Designing a nanobody against a DUF6900 domain-containing protein

The surface this nanobody covers is mostly helical, a mixture of nonpolar and charged side chains drawn from stretches near both ends of the target sequence. The target is a DUF6900 domain-containing protein from Actinomycetes. All structures here, and every gain, loss or unchanged result, are computed estimates rather than measurements.

Target sequence: MTTTMSREDLNQLLTEITNERFDYIPTLEQRLSDELDFHEVSIWGLRQILTQAFEAGLKAGNNGITTITD

Starting nanobody: EVQLVESGGGLVQPGGSLRLSCAASGFPLLLLLGIGWVRRAPGKGEELVARLNQITDTTSYADSVKGRFTISADISKNTAYLQMNSLRVEDTAVYYCAKVRVNDDSGRYYVDYWGQGTLVTVSS

The two are predicted to dock like this:
């Protein structure tokens, strides 16, 4: 019975949520370059991805996932 | 490795029903941003017929199938389904299960992974 989610799985999920809305952002990892690490986003798009990340947390909790592990 | 394996296709009469299954492996459907069904028919191109966002529990359908097709998922079996009712000859196509992203601003969709496809033939 799975009660945890790895940090890696969380990061992948957040990346997918972001990339669906902003397809020019392929990763949330630092690539140590201004051209790669800084992107313009709309306020409504930002709200959308933050909302969906929150909803993912609610869905996870409703399915017994209560801890993120490193 | 991500795999999507469809089943349930076949020959059915107009007005009939069919349920397609898509067994996913390599990732859980729980917290999945989008799983969907894309169909291709000769001379008609490609159409995203249904998509389920498991995070928000929302569904969307192409106008051509709205009210007749229902997408769903069984998390315990890691399987998505497409229930197709009131089938018509024009629904004849190869149906592909797909992991799908949709951009809300443009309406475009992107397929991250395709299944192998299952043939549905609707004929008298």
């Amino acid at each position: 019975m799975t009660t945890t989610m790895s940090r890696e799985d969380l990061n992948q999920l957040l990346t997918e949520i972001t990339n669906e809305r902003f397809d020019y952002i392929p990763t949330l990892e630092q690539r140590l370059s201004d051209e790669l690490d800084f992107h313009e986003v709309s306020i409504w798009g930002l709200r959308q991805i933050l909302t969906q990340a929150f909803e993912a947390g609610l869905k996870a909790g409703n399915n017994g996932i209560t801890t993120i592990t490193d | 490795e991500v795999q999507l394996v469809e089943s349930g296709g076949g020959l059915v009469q107009p007005g009939g029903s069919l349920r397609l299954s898509c067994a996913a492996s390599g990732f859980p459907l729980l917290l999945l941003l989008g799983i969907g069904w894309v169909r291709r028919a000769p001379g008609k191109g490609e159409e995203l017929v249904a998509r389920l966002n498991q995070i928000t529990d929302t569904t969307s359908y192409a106008d051509s199938v709205k009210g007749r097709f229902t997408i769903s998922a069984d998390i315990s079996k890691n399987t998505a389904y497409l229930q197709m009712n009131s089938l018509r000859v024009e629904d004849t196509a190869v149906y592909y299960c797909a992991k799908v992203r949709v951009n809300d601003d443009s309406g475009r969709y992107y397929v991250d992974y395709w299944g192998q496809g299952t043939l549905v033939t609707v004929s008298s």

Numbering runs sequentially along each chain, not by an antibody scheme. The binder's three binding loops are CDR1, CDR2 and CDR3. Each step makes one or more replacements in the working design, the best binder so far.

Step 1. In CDR3, binder D105 forms a salt bridge with target R21. Is the effect of D105W on affinity positive, negative or null?

Prediction: Essentially null, so D105 stays. The tryptophan only grazes R21, while binder N103 gains a hydrogen bond to the backbone of target E20. The salt bridge seems either dispensable or compensated.

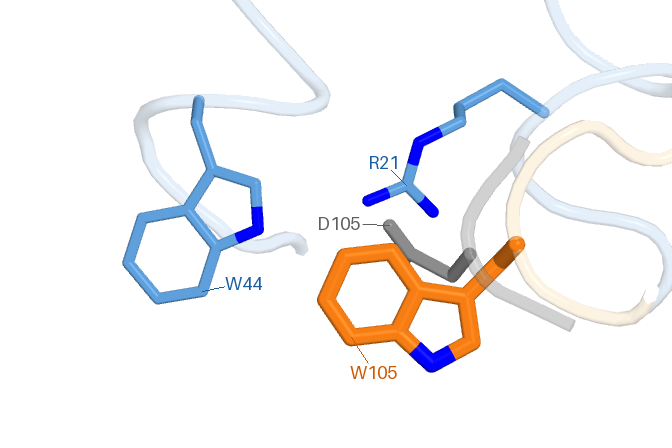
D105W near target R21 and W44, with the old side chain gray, the new one orange and target residues blue. Each close-up shows one of several predicted models, with close polar atoms joined by dashes; the text counts only contacts that most of the models share.

Step 2. In CDR2, binder I55 rests against target I17, Q52, E55 and A56. Is I55V harmful or helpful?

Prediction: Neither, apparently, and I55 stays. Valine, one carbon smaller, keeps E55 and A56, and binder D104 gains a backbone hydrogen bond with target E20. Isoleucine's extra reach appears to matter little.

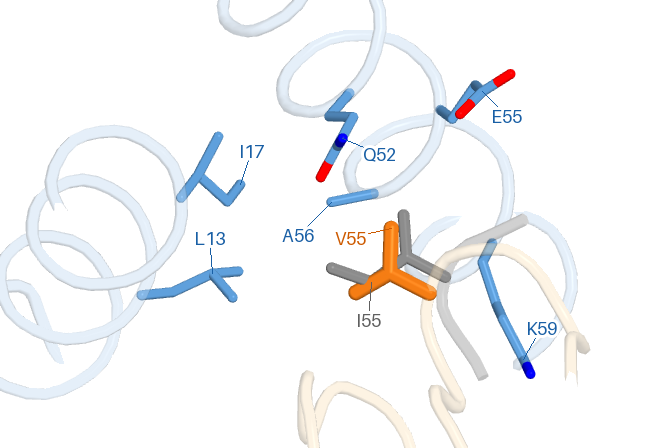
I55V among target L13, I17, Q52, E55, A56 and K59.

Step 3. Binder L32, in CDR1, has no lasting contact with the target. What happens to affinity when L32I is introduced?

Prediction: Affinity rises, and L32I enters the working design. Isoleucine makes no lasting contact either, but its neighbours adjust. Binder L30 gains target A60, while binder L31 gains target D9 and leaves L13, A56 and K59. Branching nearer the backbone may reshape the loop, though the contacts alone do not explain the gain.

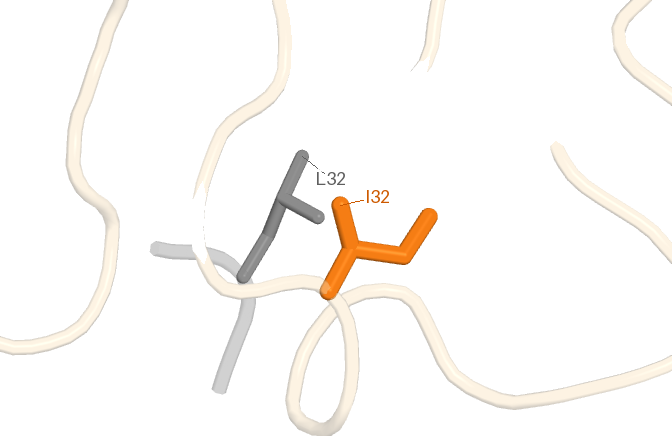
L32I, with no target residue near enough to be drawn.

Step 4. Binder L30, also in CDR1, lies against target K59, A60 and N63. Would the nanobody bind better or worse after L30N?

Prediction: Far worse, apparently, so L30 stays. The variant cannot be placed reliably on the target. Asparagine is close to leucine in size but polar, which suggests that this patch, with its alanine and the hydrocarbon stem of lysine, needs a nonpolar partner.

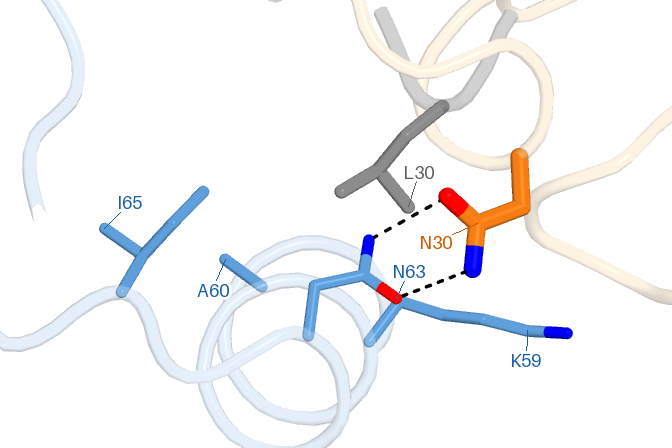
L30N beside target K59, A60, N63 and I65.

Step 5. Binder L30 covers that same patch, and R51 in CDR2 forms a salt bridge with target E20. In the working design, binder N103 hydrogen-bonds to target D23, while D105 now only brushes target R21. Does combining L30V, R51F, N103K and D105Y compromise recognition?

Prediction: Yes, recognition is compromised, and the set is dropped. V30 misses A60, K103 bonds to target N19 instead of D23, and F51 and Y105 find no stable partner. Binder L33 and V102 also lose E20, although binder P28 and L31 reach target I65. A looser hold on E20 is a plausible cause, but no replacement is isolated.

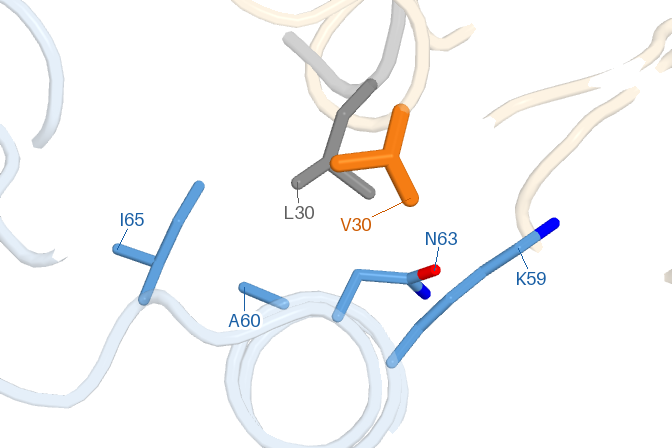
L30V beside target K59, A60, N63 and I65.

Step 6. Binder R108, in CDR3, pairs with target D23 in the starting design but has no persistent contact in the working design. Does the R108Y variant lose or gain affinity?

Prediction: Neither gain nor loss, and R108 stays. Tyrosine does not engage the target either, so this side chain probably contributes little.

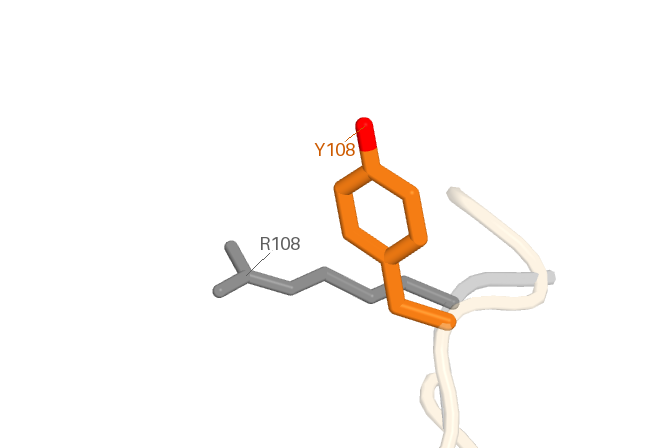
R108Y, with no target residue close enough to show.

Step 7. Binder I32 has no regular target partner, R101 in CDR3 hydrogen-bonds to target N19, and D105 skims target R21. Binder D104 leans on R21, hydrogen-bonds to target Q48 and shares a backbone hydrogen bond with target E20, despite their like charges. Is the joint effect of I32L, R101T, D104T and D105N positive, negative or null?

Prediction: Strongly negative, and none is kept. No dependable binding arrangement emerges. Undoing step 3 or losing the bond to N19 could contribute, but this variant cannot separate the causes.

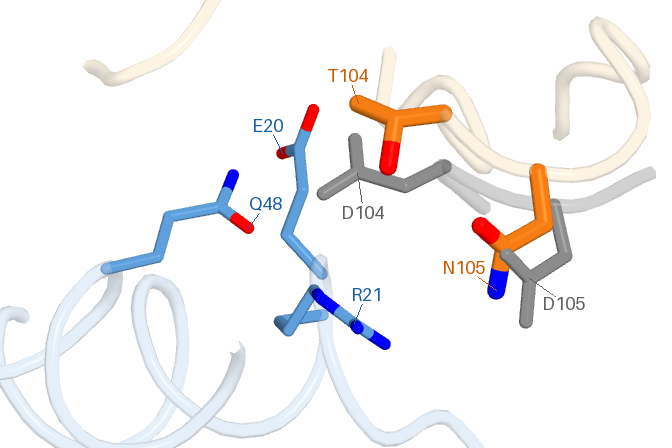
D104T and D105N near target E20, R21 and Q48.

Step 8. Binder D104 again starts in contact with target E20, R21 and Q48. Is D104T alone harmful or helpful?

Prediction: Neither, apparently, so D104 stays. Threonine touches E20 and R21 only lightly. The lost contacts may be worth little, or may be offset by relief of charge repulsion. By itself, D104T does not account for step 7.

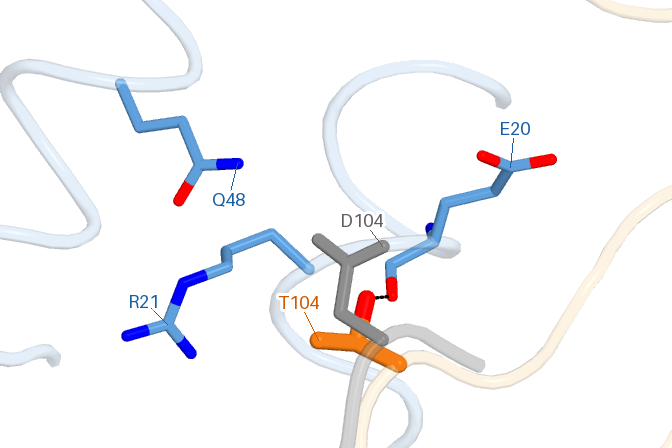
D104T near target E20, R21 and Q48.

Step 9. Binder I55 now nestles against target L13, I17, E55 and A56. What happens to affinity when I55P is introduced?

Prediction: Affinity holds steady, and I55 stays. Proline keeps only A56, and binder T56 loses target Q52, but binder Q54 adds packing and a hydrogen bond with target K59. As with valine, a smaller nonpolar residue against A56 seems sufficient.

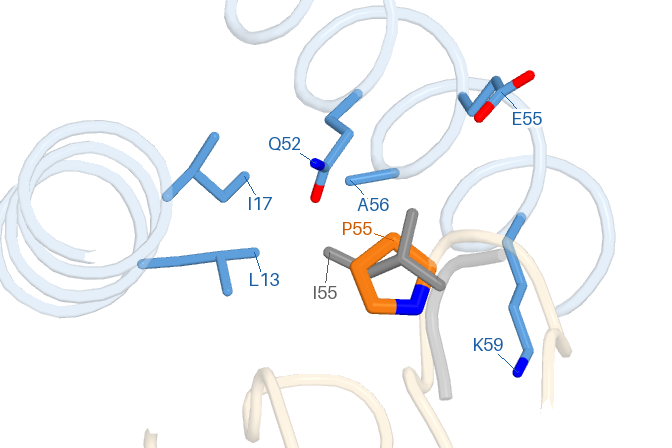
I55P among target L13, I17, Q52, E55, A56 and K59.

Step 10. Binder L31 sits against target M5 and D9, and T56 in CDR2 against target Q52. Binder R51 and R101 hold target E20 and N19, respectively. Would the nanobody bind better or worse after L31W, R51Y, T56N and R101Y?

Prediction: Worse, apparently, and the set is discarded. W31 adds target I65, N56 grazes target E55, and Y101 leaves N19 to rest on target E16. Y51 offers E20 a hydrogen bond in place of a salt bridge, and binder N103 loses its bond to target D23. Removing positive charges beside an acidic surface may outweigh the new packing, though the blame cannot be divided.

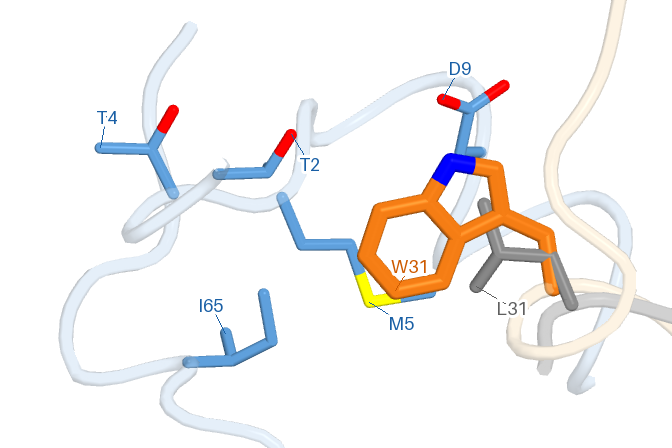
L31W near target T2, T4, M5, D9 and I65.

Step 11. In CDR2, binder N53 hydrogen-bonds to target Q52. In CDR3, K99 forms a salt bridge with target E16, the V102 backbone bonds to target E20, and N103 bonds to target D23. Do N53Y, K99N, V102Y and N103R together compromise recognition?

Prediction: Yes, recognition suffers, and the working design stands. The binder shifts on the target. Y53 keeps Q52 and meets E20, but N99 disengages, and Y102 and R103 make only glancing contacts. Binder R101 takes over E16, while binder L33, I55 and T56 lose some packing. The original polar network probably helps seat the loops.

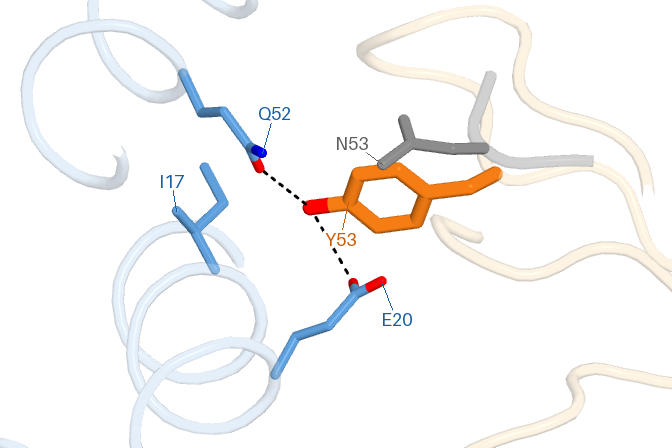
N53Y near target I17, E20 and Q52.

Step 12. Binder L30 covers target K59, A60 and N63, and the backbone of binder Q54 bonds to K59. Binder K99 and R101 engage target E16 and N19, respectively. Does a variant with L30Q, Q54Y, K99N and R101N lose or gain affinity?

Prediction: It loses a great deal and is set aside. Its position on the target is too uncertain for contacts to be read. A polar residue at position 30 echoes step 4, but the lost CDR3 charges or the tyrosine may also matter.

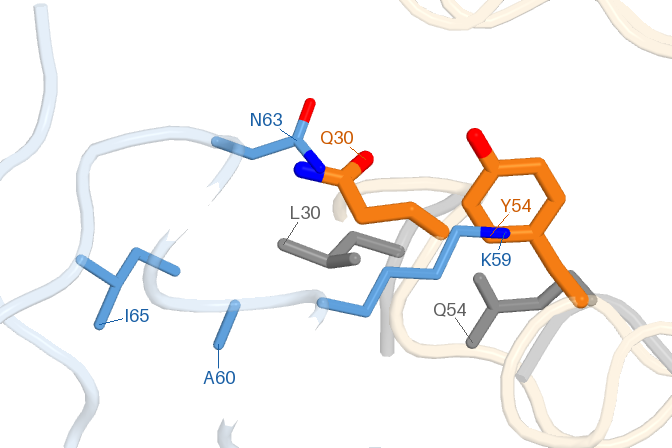
L30Q and Q54Y, laid onto the earlier design's pose, near target K59, A60, N63 and I65.

Step 13. Binder D104 lies close to the like charge of target E20 and also contacts target R21 and Q48. Is the effect of the charge reversal D104R positive, negative or null?

Prediction: About null, so D104 stays. Arginine lies against the positively charged R21, and binder V102 loses its backbone bond to E20. With opposite target charges side by side, the reversal may just exchange one repulsion for another.

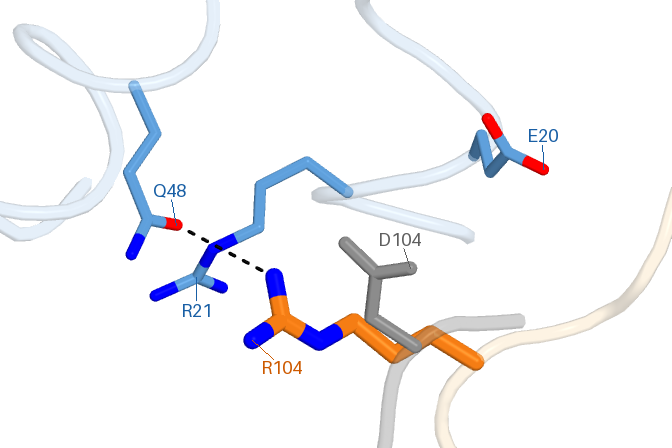
D104R near target E20, R21 and Q48.

Step 14. Binder L30 meets target K59, A60 and N63, while L31 meets target M5 and D9. Binder Q54 bonds through its backbone to K59, and D104 contacts target E20, R21 and Q48. Is the combination of L30I, L31M, Q54I and D104E harmful or helpful?

Prediction: Neither, apparently, and it is not adopted. I30 keeps only N63, M31 and I54 preserve the old contacts, and E104 adds a salt bridge with R21. Keeping positions 30 and 31 nonpolar may explain the tolerance, although opposing effects could cancel.

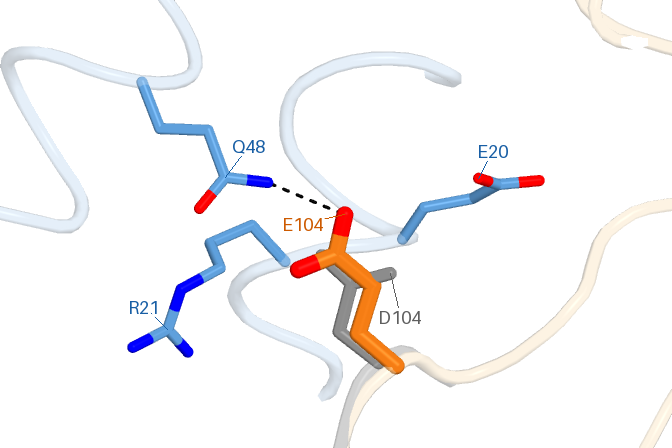
D104E near target E20, R21 and Q48.

Step 15. Binder P28, in CDR1, has no settled target contact, and the Q54 backbone bonds to target K59. Binder D104 engages target E20, R21 and Q48, while D105 brushes R21. What happens to affinity when P28R, Q54L, D104T and D105N are introduced?

Prediction: Affinity rises, and all four join the working design. R28 hydrogen-bonds to the backbone of target T4, L54 keeps the K59 bond, and T104 and N105 touch the target lightly. Binder L30 gains target I65, and the binder's L33 backbone bonds to target E16. A more positive binder may suit this acidic site, but no single replacement can take the credit. Since D104T and D105N are tolerated here, suspicion for step 7 moves toward I32L and R101T.

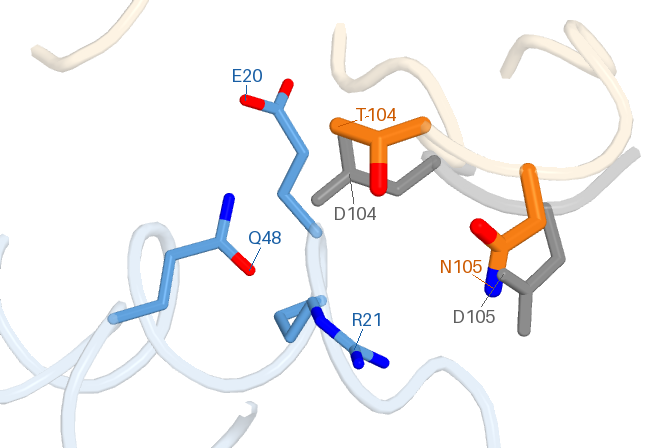
D104T and D105N beside target E20, R21 and Q48.

Step 16. Binder L31 rests on target M5 and D9. Would the nanobody bind better or worse after L31F?

Prediction: Better, and L31F is carried forward. Phenylalanine keeps those partners and reaches target I65, although binder R28 loses its bond to target T4. The ring probably covers the nonpolar surface of M5 and I65 more fully. Tryptophan reaches the same residues in step 10, where its greater bulk or the accompanying replacements may mask any benefit.

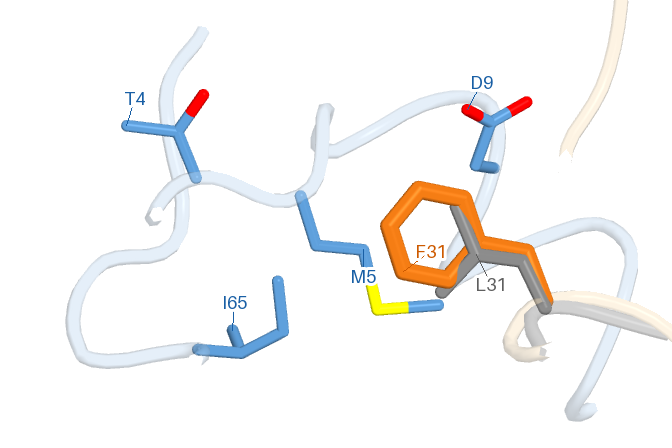
L31F near target T4, M5, D9 and I65.

Step 17. Binder F31 now spans target M5, D9 and I65. Does F31R compromise recognition?

Prediction: Yes, severely, so F31 stays. Arginine forms a salt bridge with D9 but gives up M5 and I65. Elsewhere, binder I55 gains target L13, and T104 bonds to the backbone of target E20. The new contacts apparently cannot repay the nonpolar packing lost at position 31.

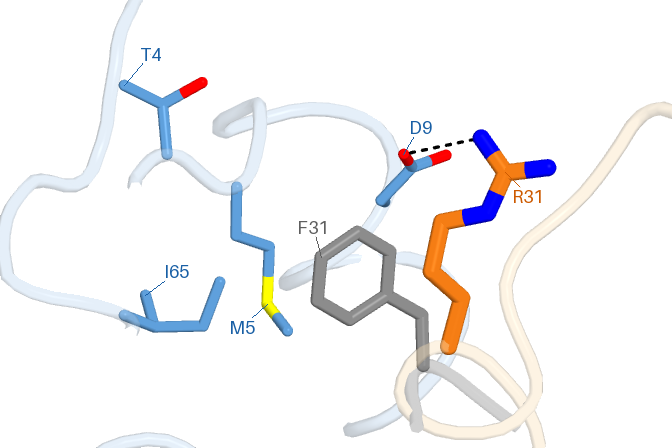
F31R near target T4, M5, D9 and I65.

Step 18. In the working design, binder T104 lies against target E20, and their backbones share a hydrogen bond. Does the T104R variant lose or gain affinity?

Prediction: Neither gain nor loss, and T104 stays. Arginine bonds to target Q48 and rests against the like-charged target R21, while binder V102 loses its bond to E20. As in step 13, gains and costs seem to balance.

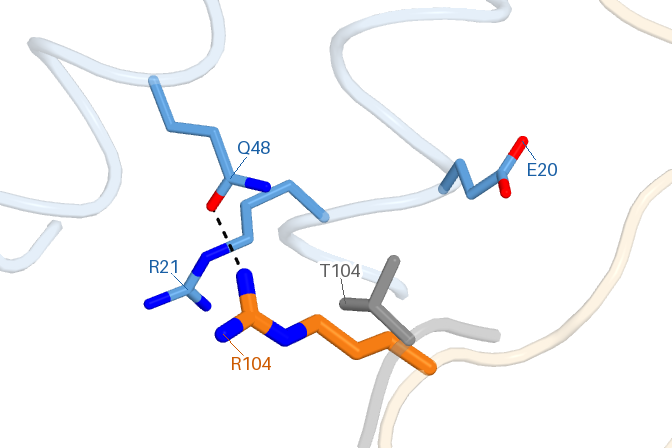
T104R near target E20, R21 and Q48.

The best design overall comes from step 16 and carries P28R, L31F, L32I, Q54L, D104T and D105N. It is predicted to bind far better than the starting nanobody, and its interface is modelled with confidence.

Final nanobody: EVQLVESGGGLVQPGGSLRLSCAASGFRLLFILGIGWVRRAPGKGEELVARLNLITDTTSYADSVKGRFTISADISKNTAYLQMNSLRVEDTAVYYCAKVRVNTNSGRYYVDYWGQGTLVTVSS

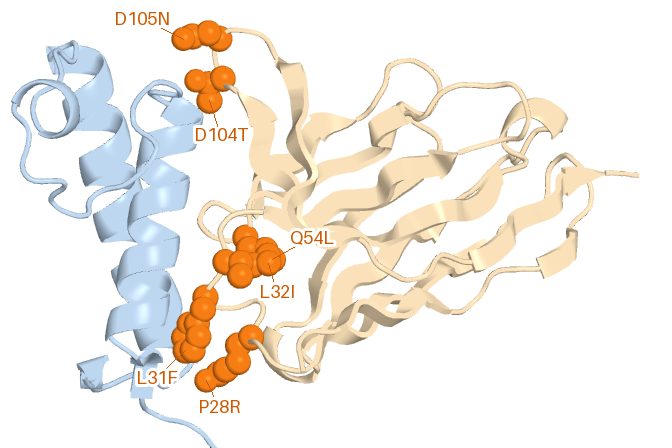
The whole final complex, with the target pale blue, the binder pale orange and side chains that differ from the start as orange spheres.

Against this target, the predictions most clearly favor a nonpolar CDR1. Leucine at binder position 30 covers target K59, A60, N63 and I65, and phenylalanine at 31 spans target M5, D9 and I65. Isoleucine is preferred to leucine at 32, probably for its effect on loop shape. Binder L33, never varied, lies across target E16, I17 and E20.

The predictions also favor keeping the binder's polar network: R51 with target E20, K99 with target E16, R101 with target N19, N53 with target Q52 and N103 with target D23. That evidence comes only from grouped replacements, as does the support for R28, L54, T104 and N105. Binder position 55 accepts smaller nonpolar residues, and 104, 105 and 108 tolerate quite different side chains. The changes to avoid, by these estimates, are polar or charged residues at 30 and 31, even when they offer a salt bridge, and combinations that strip the positive charges facing the target's acidic helix.